Scientist: The target is a bacterial UspA domain-containing protein, and the starting design is an 86-residue minibinder.

Target sequence: MTPYGCIVVGTDGSALSDPTVARASFLAAAEEADLVIVCAYSGMTMREGAKATNTLGDTRTSVVLGREAASNALATATSTASGLGAQVKASLLVEGEAASALLRAAQQHEADLIVIGAIRDTSLAGRLLGTVASAVVREAPCEVLVVRPPAAWGDVTEIEVPEDV

Starting design: NLFANVFEIEKGGKIEAFEILVFGPGGKEPLTRLYASDPKKALKKLRKDRKKVVKEFKKSGKYSKEEIEKLEKSFDKVYEKIAKYA

Computed backbone of the complex, before any changes:
């Protein structure tokens, strides 16, 4: 087994993404791998984002970050990674869907690991994987490490497996 | 550590802009945030603004000569990262 050379990690600024970034940073430092940190953003305002969600018929609140909020999330993750000794090769703010941003960054940087959180919101604690994690696991061109810390479980007693995973 | 980093802002698969940030020791929030469009403008802004930023941190008296040297080296790395796109 060869050490990782380049690790891609996603952050959305939520408390659940903190352990994901920390794990990726620890691995990157330990493996002497480059770390690429990705945060997706939307050019939509919060009002426009809420309207688009309602129009598409999904009543669950999704996390949609504007550029400023995404920049702040990425700054927190970059600071964490540097503090843990990781070599941050790139810090990317990418317009669009989070899964697509992660997959493209992995391809562009020839990453051999993508690190993601299992879910982005504790309201999804009954699921094995949220939407972003499901897409990345299905489509990744490399290994995927899914991070689900104890806090993400809450009082869940049964896990819902996504139909297409 | 006191260091500079750059965020590459992508839209439609292209680099649209850069944010150049300075982080303080142990701080989560950046101490300084500089925005620059296209790579050439970012390099020009970096050359001008990094001198001002370093001067302000030296004047503050809060940072050692060694910390300032690390900051300067990190600015060099930021310059190299942006220069790839120019």
């Amino acid at each position: 087994m060869t050490p990782y050379g380049c690790i891609v990690v996603g952050t959305d600024g939520s408390a659940l993404s903190d352990p994901t970034v920390a794990r990726a940073s620890f691995l990157a430092a330990a493996e002497e791998a480059d770390l690429v940190i990705v945060c997706a953003y939307s050019g939509m305002t919060m009002r426009e984002g809420a309207k688009a969600t309602n129009t598409l018929g999904d009543t669950r609140t999704s996390v949609v970050l504007g550029r400023e909020a995404a920049s702040n999330a990425l700054a927190t993750a970059t600071s964490t990674a540097s503090g843990l000794g990781a070599q941050v090769k790139a810090s990317l703010l990418v317009e669009g869907e989070a899964a697509s941003a992660l997959l493209r960054a992995a391809q562009q940087h020839e990453a051999d690991l993508i690190v993601i959180g299992a879910i982005r919101d504790t309201s999804l604690a009954g699921r094995l994987l949220g939407t972003v994690a499901s897409a990345v696991v299905r489509e990744a061109p490399c290994e995927v490490l899914v991070v689900r810390p104890p806090a993400a479980w809450g009082d869940v007693t049964e896990i819902e497996v996504p139909e297409d995973v | 550590n006191l260091f500079a980093n750059v965020f590459e802002i992508e839209k439609g698969g292209k680099i649209e802009a850069f944010e150049i940030l300075v982080f303080g020791p142990g701080g989560k929030e950046p101490l300084t945030r500089l925005y620059a469009s296209d790579p050439k403008k970012a390099l020009k802004k970096l050359r001008k603004d990094r001198k001002k930023v370093v001067k302000e941190f030296k004047k503050s008296g809060k940072y050692s000569k060694e910390e300032i040297e690390k900051l300067e080296k990190s600015f060099d790395k930021v310059y190299e990262k942006i220069a790839k796109y120019a």

How does the binder sit?

Colleague: The structures are modeled, and every statement about binding is a prediction drawn from them, not a measurement. The binder's first strand pairs with a target strand, extending the sheet. Its Glu8 and Glu10 make backbone hydrogen bonds with target Ser91, Leu93 and Glu95, and Glu10 forms a salt bridge with target Arg104. Binder Ile9 rests against target Tyr41, Arg67 and Leu93, while binder Phe7 lies between the target strand and a neighboring helix. The binder also meets that helix through Phe3, Asn5, Glu19, Phe23, Gly27 and Arg33.

Scientist: That design is our incumbent, the best so far. What do Glu8Gln, in its first strand, and Pro30Asn, in a loop, do in round one?

Colleague: Predicted binding is weaker. Gln8 keeps the backbone pairing and the packing against target Leu92, but Asn30 loses proline's glancing contact with target Ala75. Binder Lys28 gains helix contacts, while hydrogen bonds to target Tyr41, Ser71 and Ser79 disappear. Removing proline may loosen the loop, though the two mutations aren't separated here.

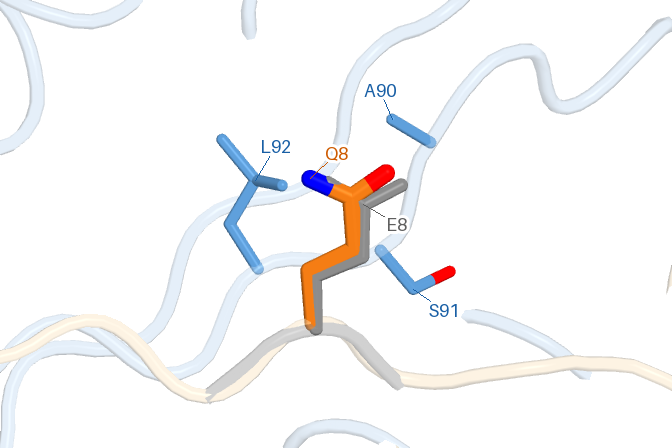
Glu8Gln near target Ala90, Ser91 and Leu92, with the old side chain gray, the new one orange and target residues blue. The close-ups each come from a single predicted structure, whose polar contacts are dashed; the discussion ignores those that don't recur across predictions.

Scientist: What about Gly27Ala, in the same loop?

Colleague: It is predicted to be harmless, with no real gain, so the incumbent stays. Position 27 bonds to target Ser79 through its backbone, which alanine can also do. A salt bridge appears between binder Glu16 and target Arg67 without evident benefit.

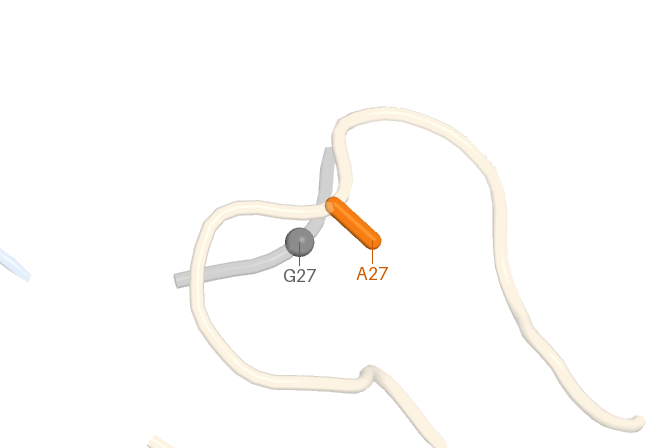
Gly27Ala, with no target residue close enough to draw.

Scientist: And Glu29Leu, further along?

Colleague: That is computed to be unfavorable. The glutamate has no stable target contact, and leucine only grazes target Asn72. Binder Tyr35 gains packing against target Arg67, but binder Asn5 leaves target Thr78, so the cost may be indirect.

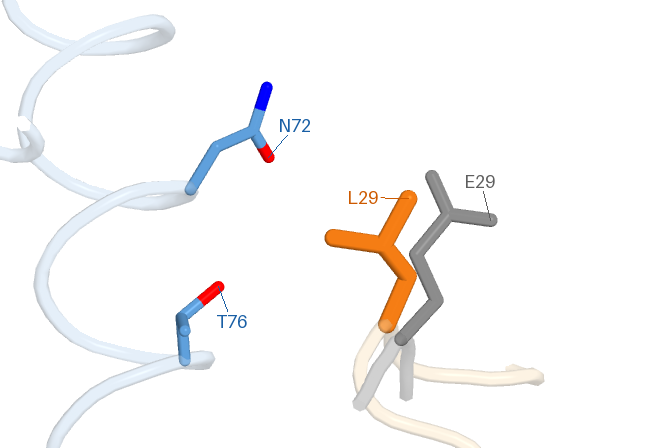
Glu29Leu beside target Asn72 and Thr76.

Scientist: Round four combines Val6Asn in the first strand with Arg33Val in the third. How does it fare?

Colleague: It is a far poorer predicted binder. Position 6 only brushes target Ser91 either way, but Val33 cannot replace arginine's hydrogen bonds to target Ser71 and Asn72. The binder shifts, and its Phe3 and Phe23 lose some helix packing. Losing arginine's reach could be responsible, as could asparagine's poorer fit to a strand.

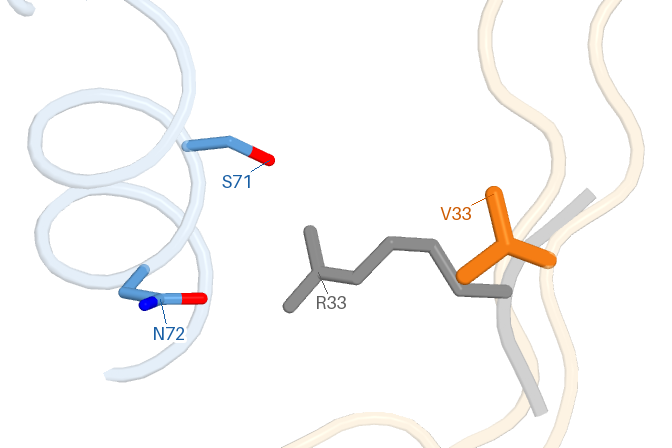
Arg33Val with target Ser71 and Asn72.

Scientist: What happens with Phe7Arg in the first strand and Phe23Trp in the second?

Colleague: Predicted binding is much weaker, and the binder cannot be placed reliably, so its new contacts are unknown. In the incumbent, both phenylalanines cover the target helix around Ala75 and Thr78. Burying a charge there or forcing in a larger ring could each disrupt the fit.

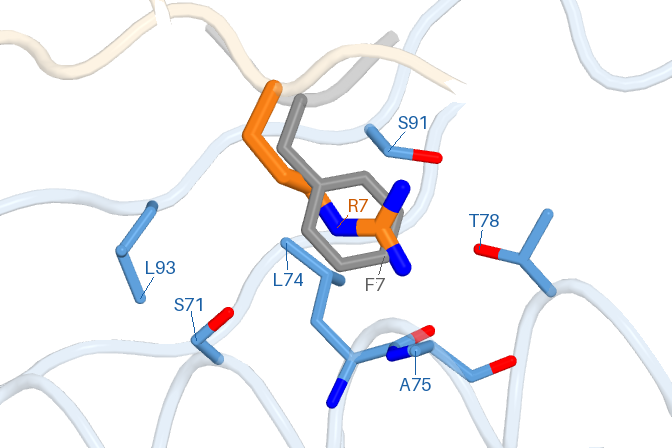
Phe7Arg among target Ser71, Leu74, Ala75, Thr78, Ser91 and Leu93.

Scientist: How does the loop mutation Asp38Asn do?

Colleague: It underperforms in silico. Neither residue holds a contact with the target, yet binder Phe23 loses its packing against target Thr78 and Ser79. The contacts don't explain how removing this charge has that effect.

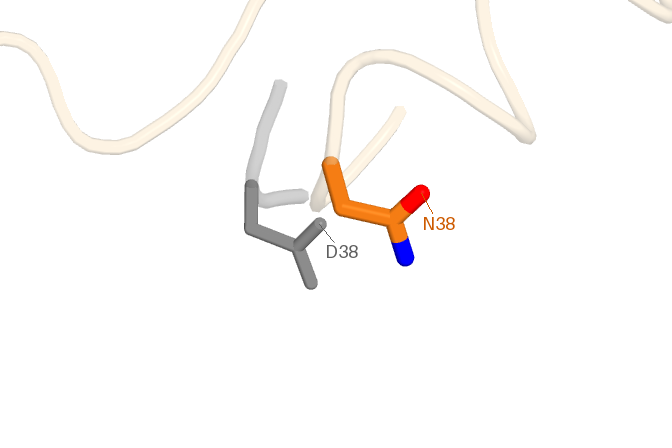
Asp38Asn, with no target residue within drawing range.

Scientist: And Pro30Leu by itself?

Colleague: It is predicted to be harmful. The light touch on target Ala75 goes, binder Asn5 and Phe23 both leave target Thr78, and the hydrogen bond to target Tyr41 is lost. Both variants lacking this proline fall behind, suggesting that its rigid ring helps position the surrounding interface.

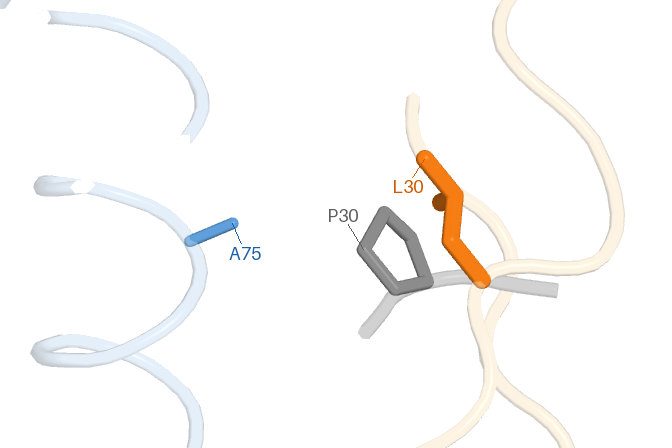
Pro30Leu next to target Ala75.

Scientist: Round eight is Ala17Ser, in the second strand. What is the outcome?

Colleague: Predicted binding is stronger, and this becomes the incumbent. Neither alanine nor serine makes a lasting target contact. Serine adds a small polar group that might affect the binder's own structure, but the interface offers no explanation.

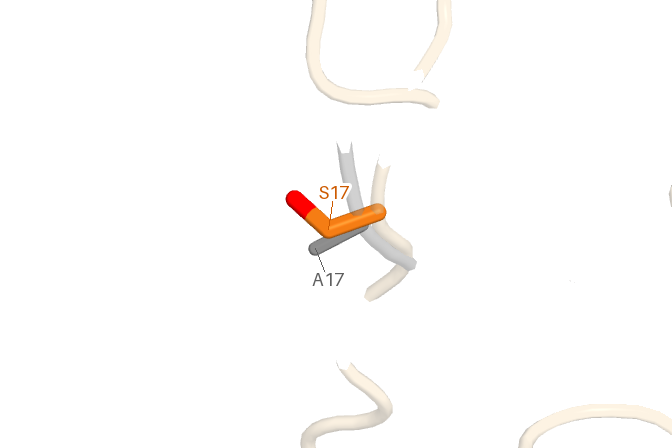
Ala17Ser, with no target residue near enough to show.

Scientist: With Ser17 carried forward, what do Phe23Arg and the loop mutation Lys28Phe give?

Colleague: A poorer predicted binder. Arg23 hydrogen-bonds to target Ser79 but gives up the ring's packing across Ala75, Thr78 and Ser79. Phe28 settles on target Ala75, whereas lysine only skims the helix, and binder Phe3, Ile9 and Glu10 lose contacts. A ring on the loop apparently cannot make up for one removed from the strand.

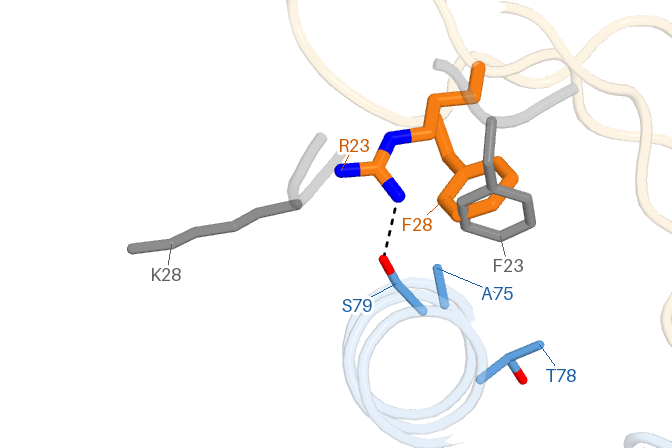
Phe23Arg and Lys28Phe with target Ala75, Thr78 and Ser79.

Scientist: What about Glu10Arg, in the first strand?

Colleague: The charge reversal is computed to be unfavorable. Backbone pairing with target Leu93 and Glu95 survives, as does packing against Val94. The salt bridge to target Arg104 and the hydrogen bond to Tyr41 do not. An acid probably suits this position because it complements Arg104, which another arginine would tend to repel.

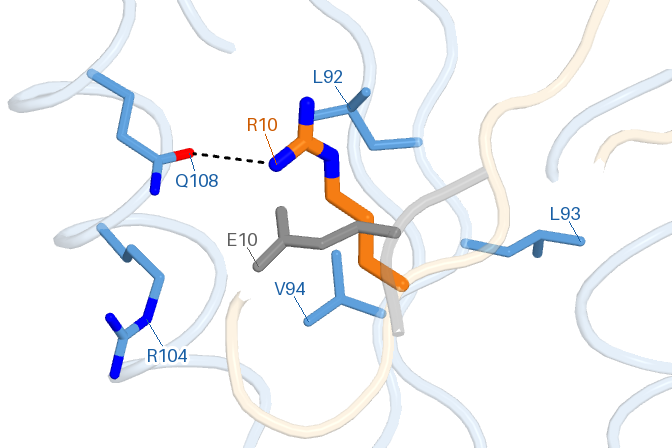
Glu10Arg near target Leu92, Leu93, Val94, Arg104 and Gln108.

Scientist: And Glu19Val, in the second?

Colleague: It underperforms badly in silico. Glutamate hydrogen-bonds to target Ser71, while the short, nonpolar valine finds no steady partner. Binder Phe7 also loses target Leu93, and binder Phe23 loses target Thr78. That polar link may therefore help seat both rings.

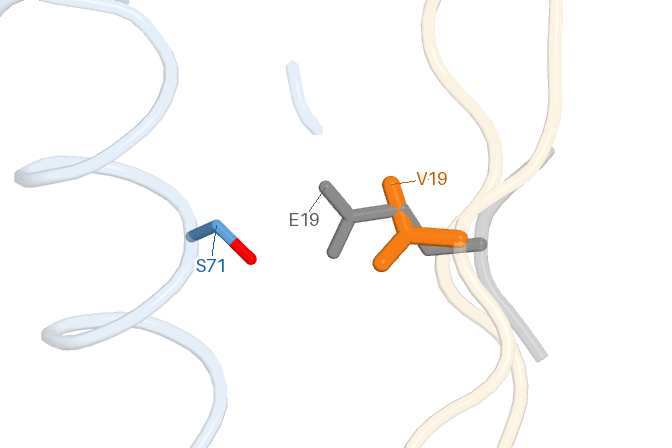
Glu19Val beside target Ser71.

Scientist: Round twelve is Phe23Tyr. How does it compare?

Colleague: Predicted binding is far weaker. Tyrosine retains target Ala75 but loses Thr78 and Ser79, and the bond from binder Gly27 to target Ser79 goes too, along with contacts to target Ser82 and Tyr41. Since the only addition is a hydroxyl, the site seems to have little tolerance for extra length or polarity. That also fits the variants carrying arginine or tryptophan here.

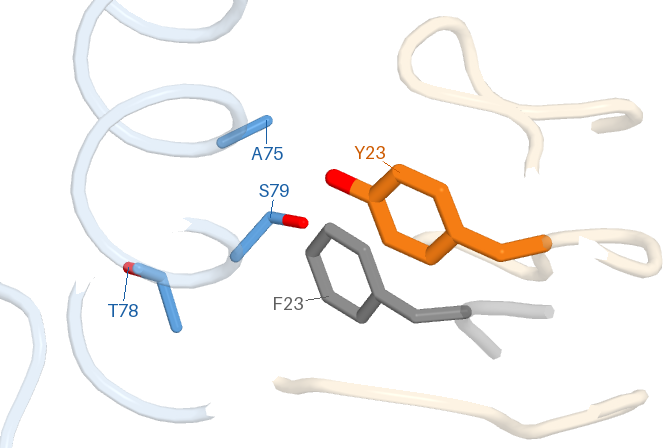
Phe23Tyr with target Ala75, Thr78 and Ser79.

Scientist: What does Asn5His do in the first strand?

Colleague: It is predicted to be helpful, and His5 joins Ser17 in the incumbent. Histidine keeps asparagine's contact with target Thr78, adds packing against Val88 and hydrogen-bonds to Ser91. Its ring offers both a flat surface and polar nitrogens, which plausibly suits this mixed patch and outweighs the lost bond from binder Lys81 to the backbone of target Val88.

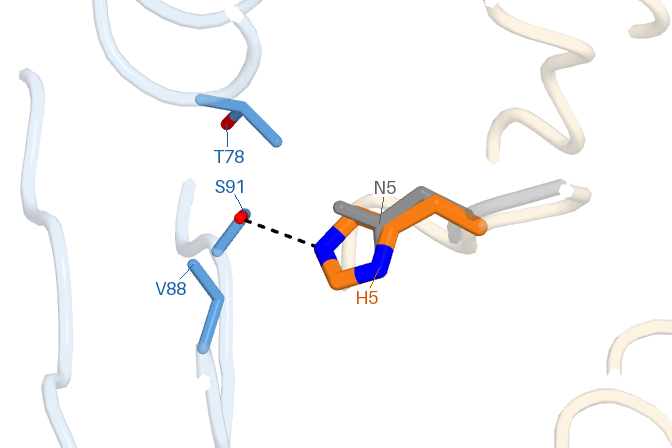
Asn5His among target Thr78, Val88 and Ser91.

Scientist: How do Gly27Ala and Glu29Leu behave together on that background?

Colleague: Predicted binding is about the same, so neither is kept. Ala27 preserves the backbone bond to target Ser79, and Leu29 now lies against target Asn72, where glutamate has no contact. Leucine's earlier cost is absent, so its effect seems to depend on the surrounding sequence.

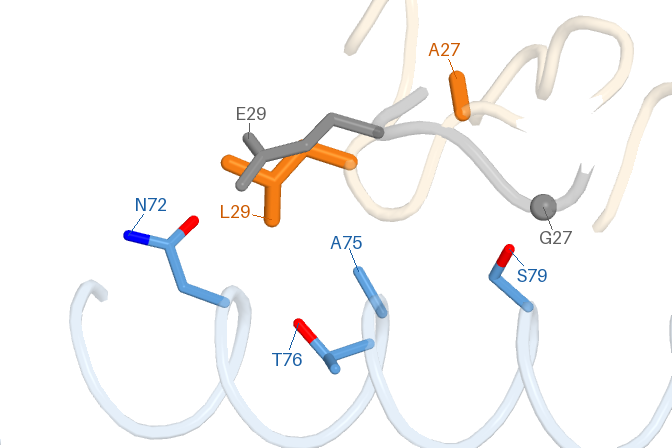
Gly27Ala and Glu29Leu near target Asn72, Ala75, Thr76 and Ser79.

Scientist: And Arg33Tyr with Tyr35Gln, both in the third strand?

Colleague: The pair is computed to be unfavorable. Tyr33 loses the hydrogen bonds to target Ser71 and Asn72. The incumbent's Tyr35 rests against target Arg67, which glutamine hardly reaches. Either loss could matter, although both variants that replace Arg33 do poorly.

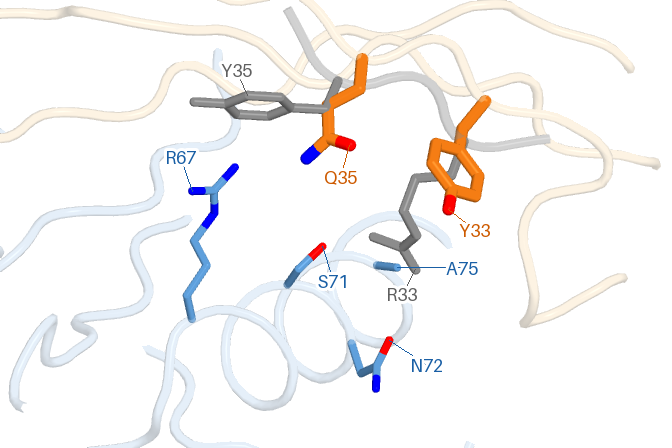
Arg33Tyr and Tyr35Gln with target Arg67, Ser71, Asn72 and Ala75.

Scientist: Round sixteen applies Gly27Ala alone to this incumbent. What results?

Colleague: Again it is neutral in silico, and glycine stays. The backbone bond to target Ser79 persists, so there appears to be room for a methyl group but nothing for it to gain.

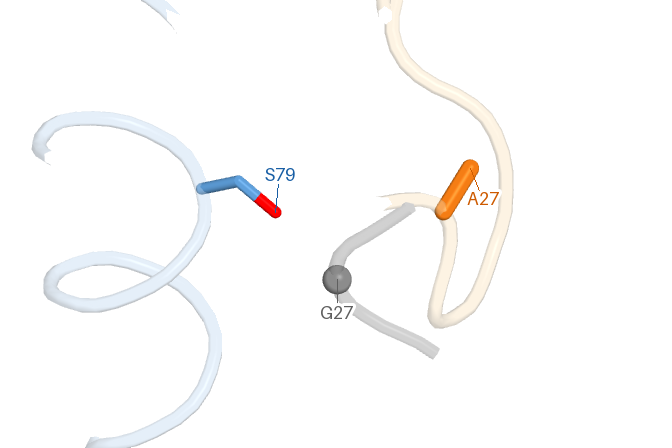
Gly27Ala beside target Ser79.

Scientist: What about Phe7Leu?

Colleague: It is predicted to be harmless, though it doesn't displace the incumbent. Here Phe7 touches target Ser71, Leu74, Ala75 and Ser91. Leucine keeps Ser71 and Leu74, while binder Leu21 picks up target Ala75. A smaller hydrophobic side chain seems sufficient when a neighbor helps cover the surface.

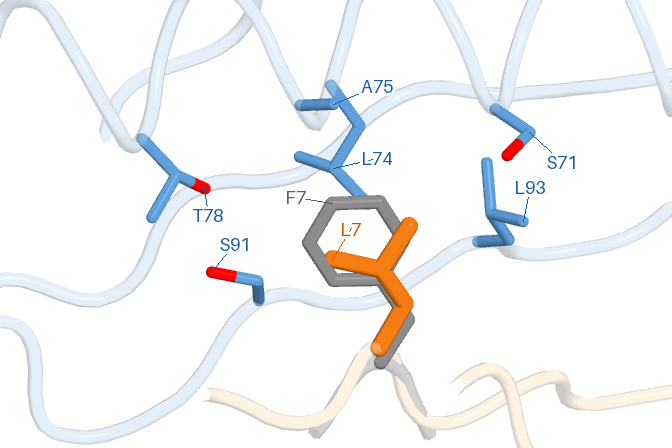
Phe7Leu among target Ser71, Leu74, Ala75, Thr78, Ser91 and Leu93.

Scientist: And Val53Ser in the binder's first helix, with Ala83Lys in its second?

Colleague: That is a better predicted binder, and both mutations enter the incumbent. Neither position has a stable target contact before or after. Both become more polar, but the contacts don't account for the gain, and neither mutation can be credited alone.

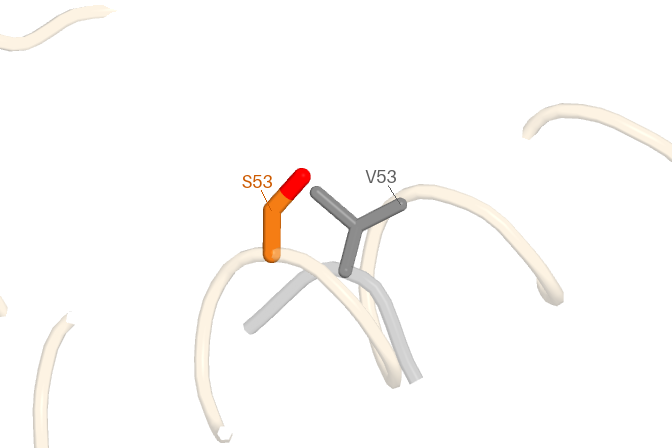
Val53Ser, with no target residue close enough to appear.

Scientist: Which design comes out best overall?

Colleague: The one carrying Asn5His, Ala17Ser, Val53Ser and Ala83Lys. Its predicted binding is much stronger than the starting design's, and its interface is modeled with confidence.

Final design: NLFAHVFEIEKGGKIESFEILVFGPGGKEPLTRLYASDPKKALKKLRKDRKKSVKEFKKSGKYSKEEIEKLEKSFDKVYEKIKKYA

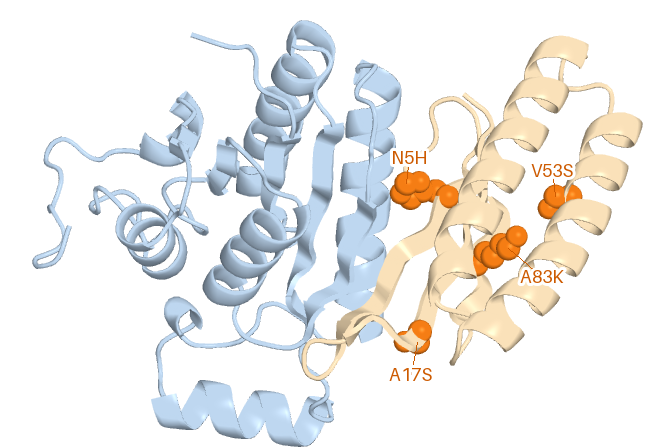
The whole final complex, with the target pale blue, the binder pale orange and side chains that differ from the start as orange spheres.

Scientist: So what does this target want from a binder?

Colleague: The predictions favor a strand that pairs with the target's backbone from Ser91 to Glu95. Along that binder strand, they favor histidine at 5 for packing and hydrogen bonding, a hydrophobic phenylalanine or leucine at 7, and glutamate at 10 facing target Arg104.

Against the target helix, they favor binder Phe23 over target Ala75, Thr78 and Ser79, and binder Glu19, which bonds to target Ser71 and in the final design also forms a salt bridge with Arg67. Binder Arg33 and Tyr35 look worth keeping, though they change only in paired mutations. Away from the interface, Ser17 and the Ser53 and Lys83 pair are favored for reasons the contacts don't reveal.

The predictions argue against a positive charge at binder position 10, a short nonpolar residue at 19, a larger or more polar one at 23, and replacing Pro30 or neutralizing Asp38, even though those two have little or no contact with the target.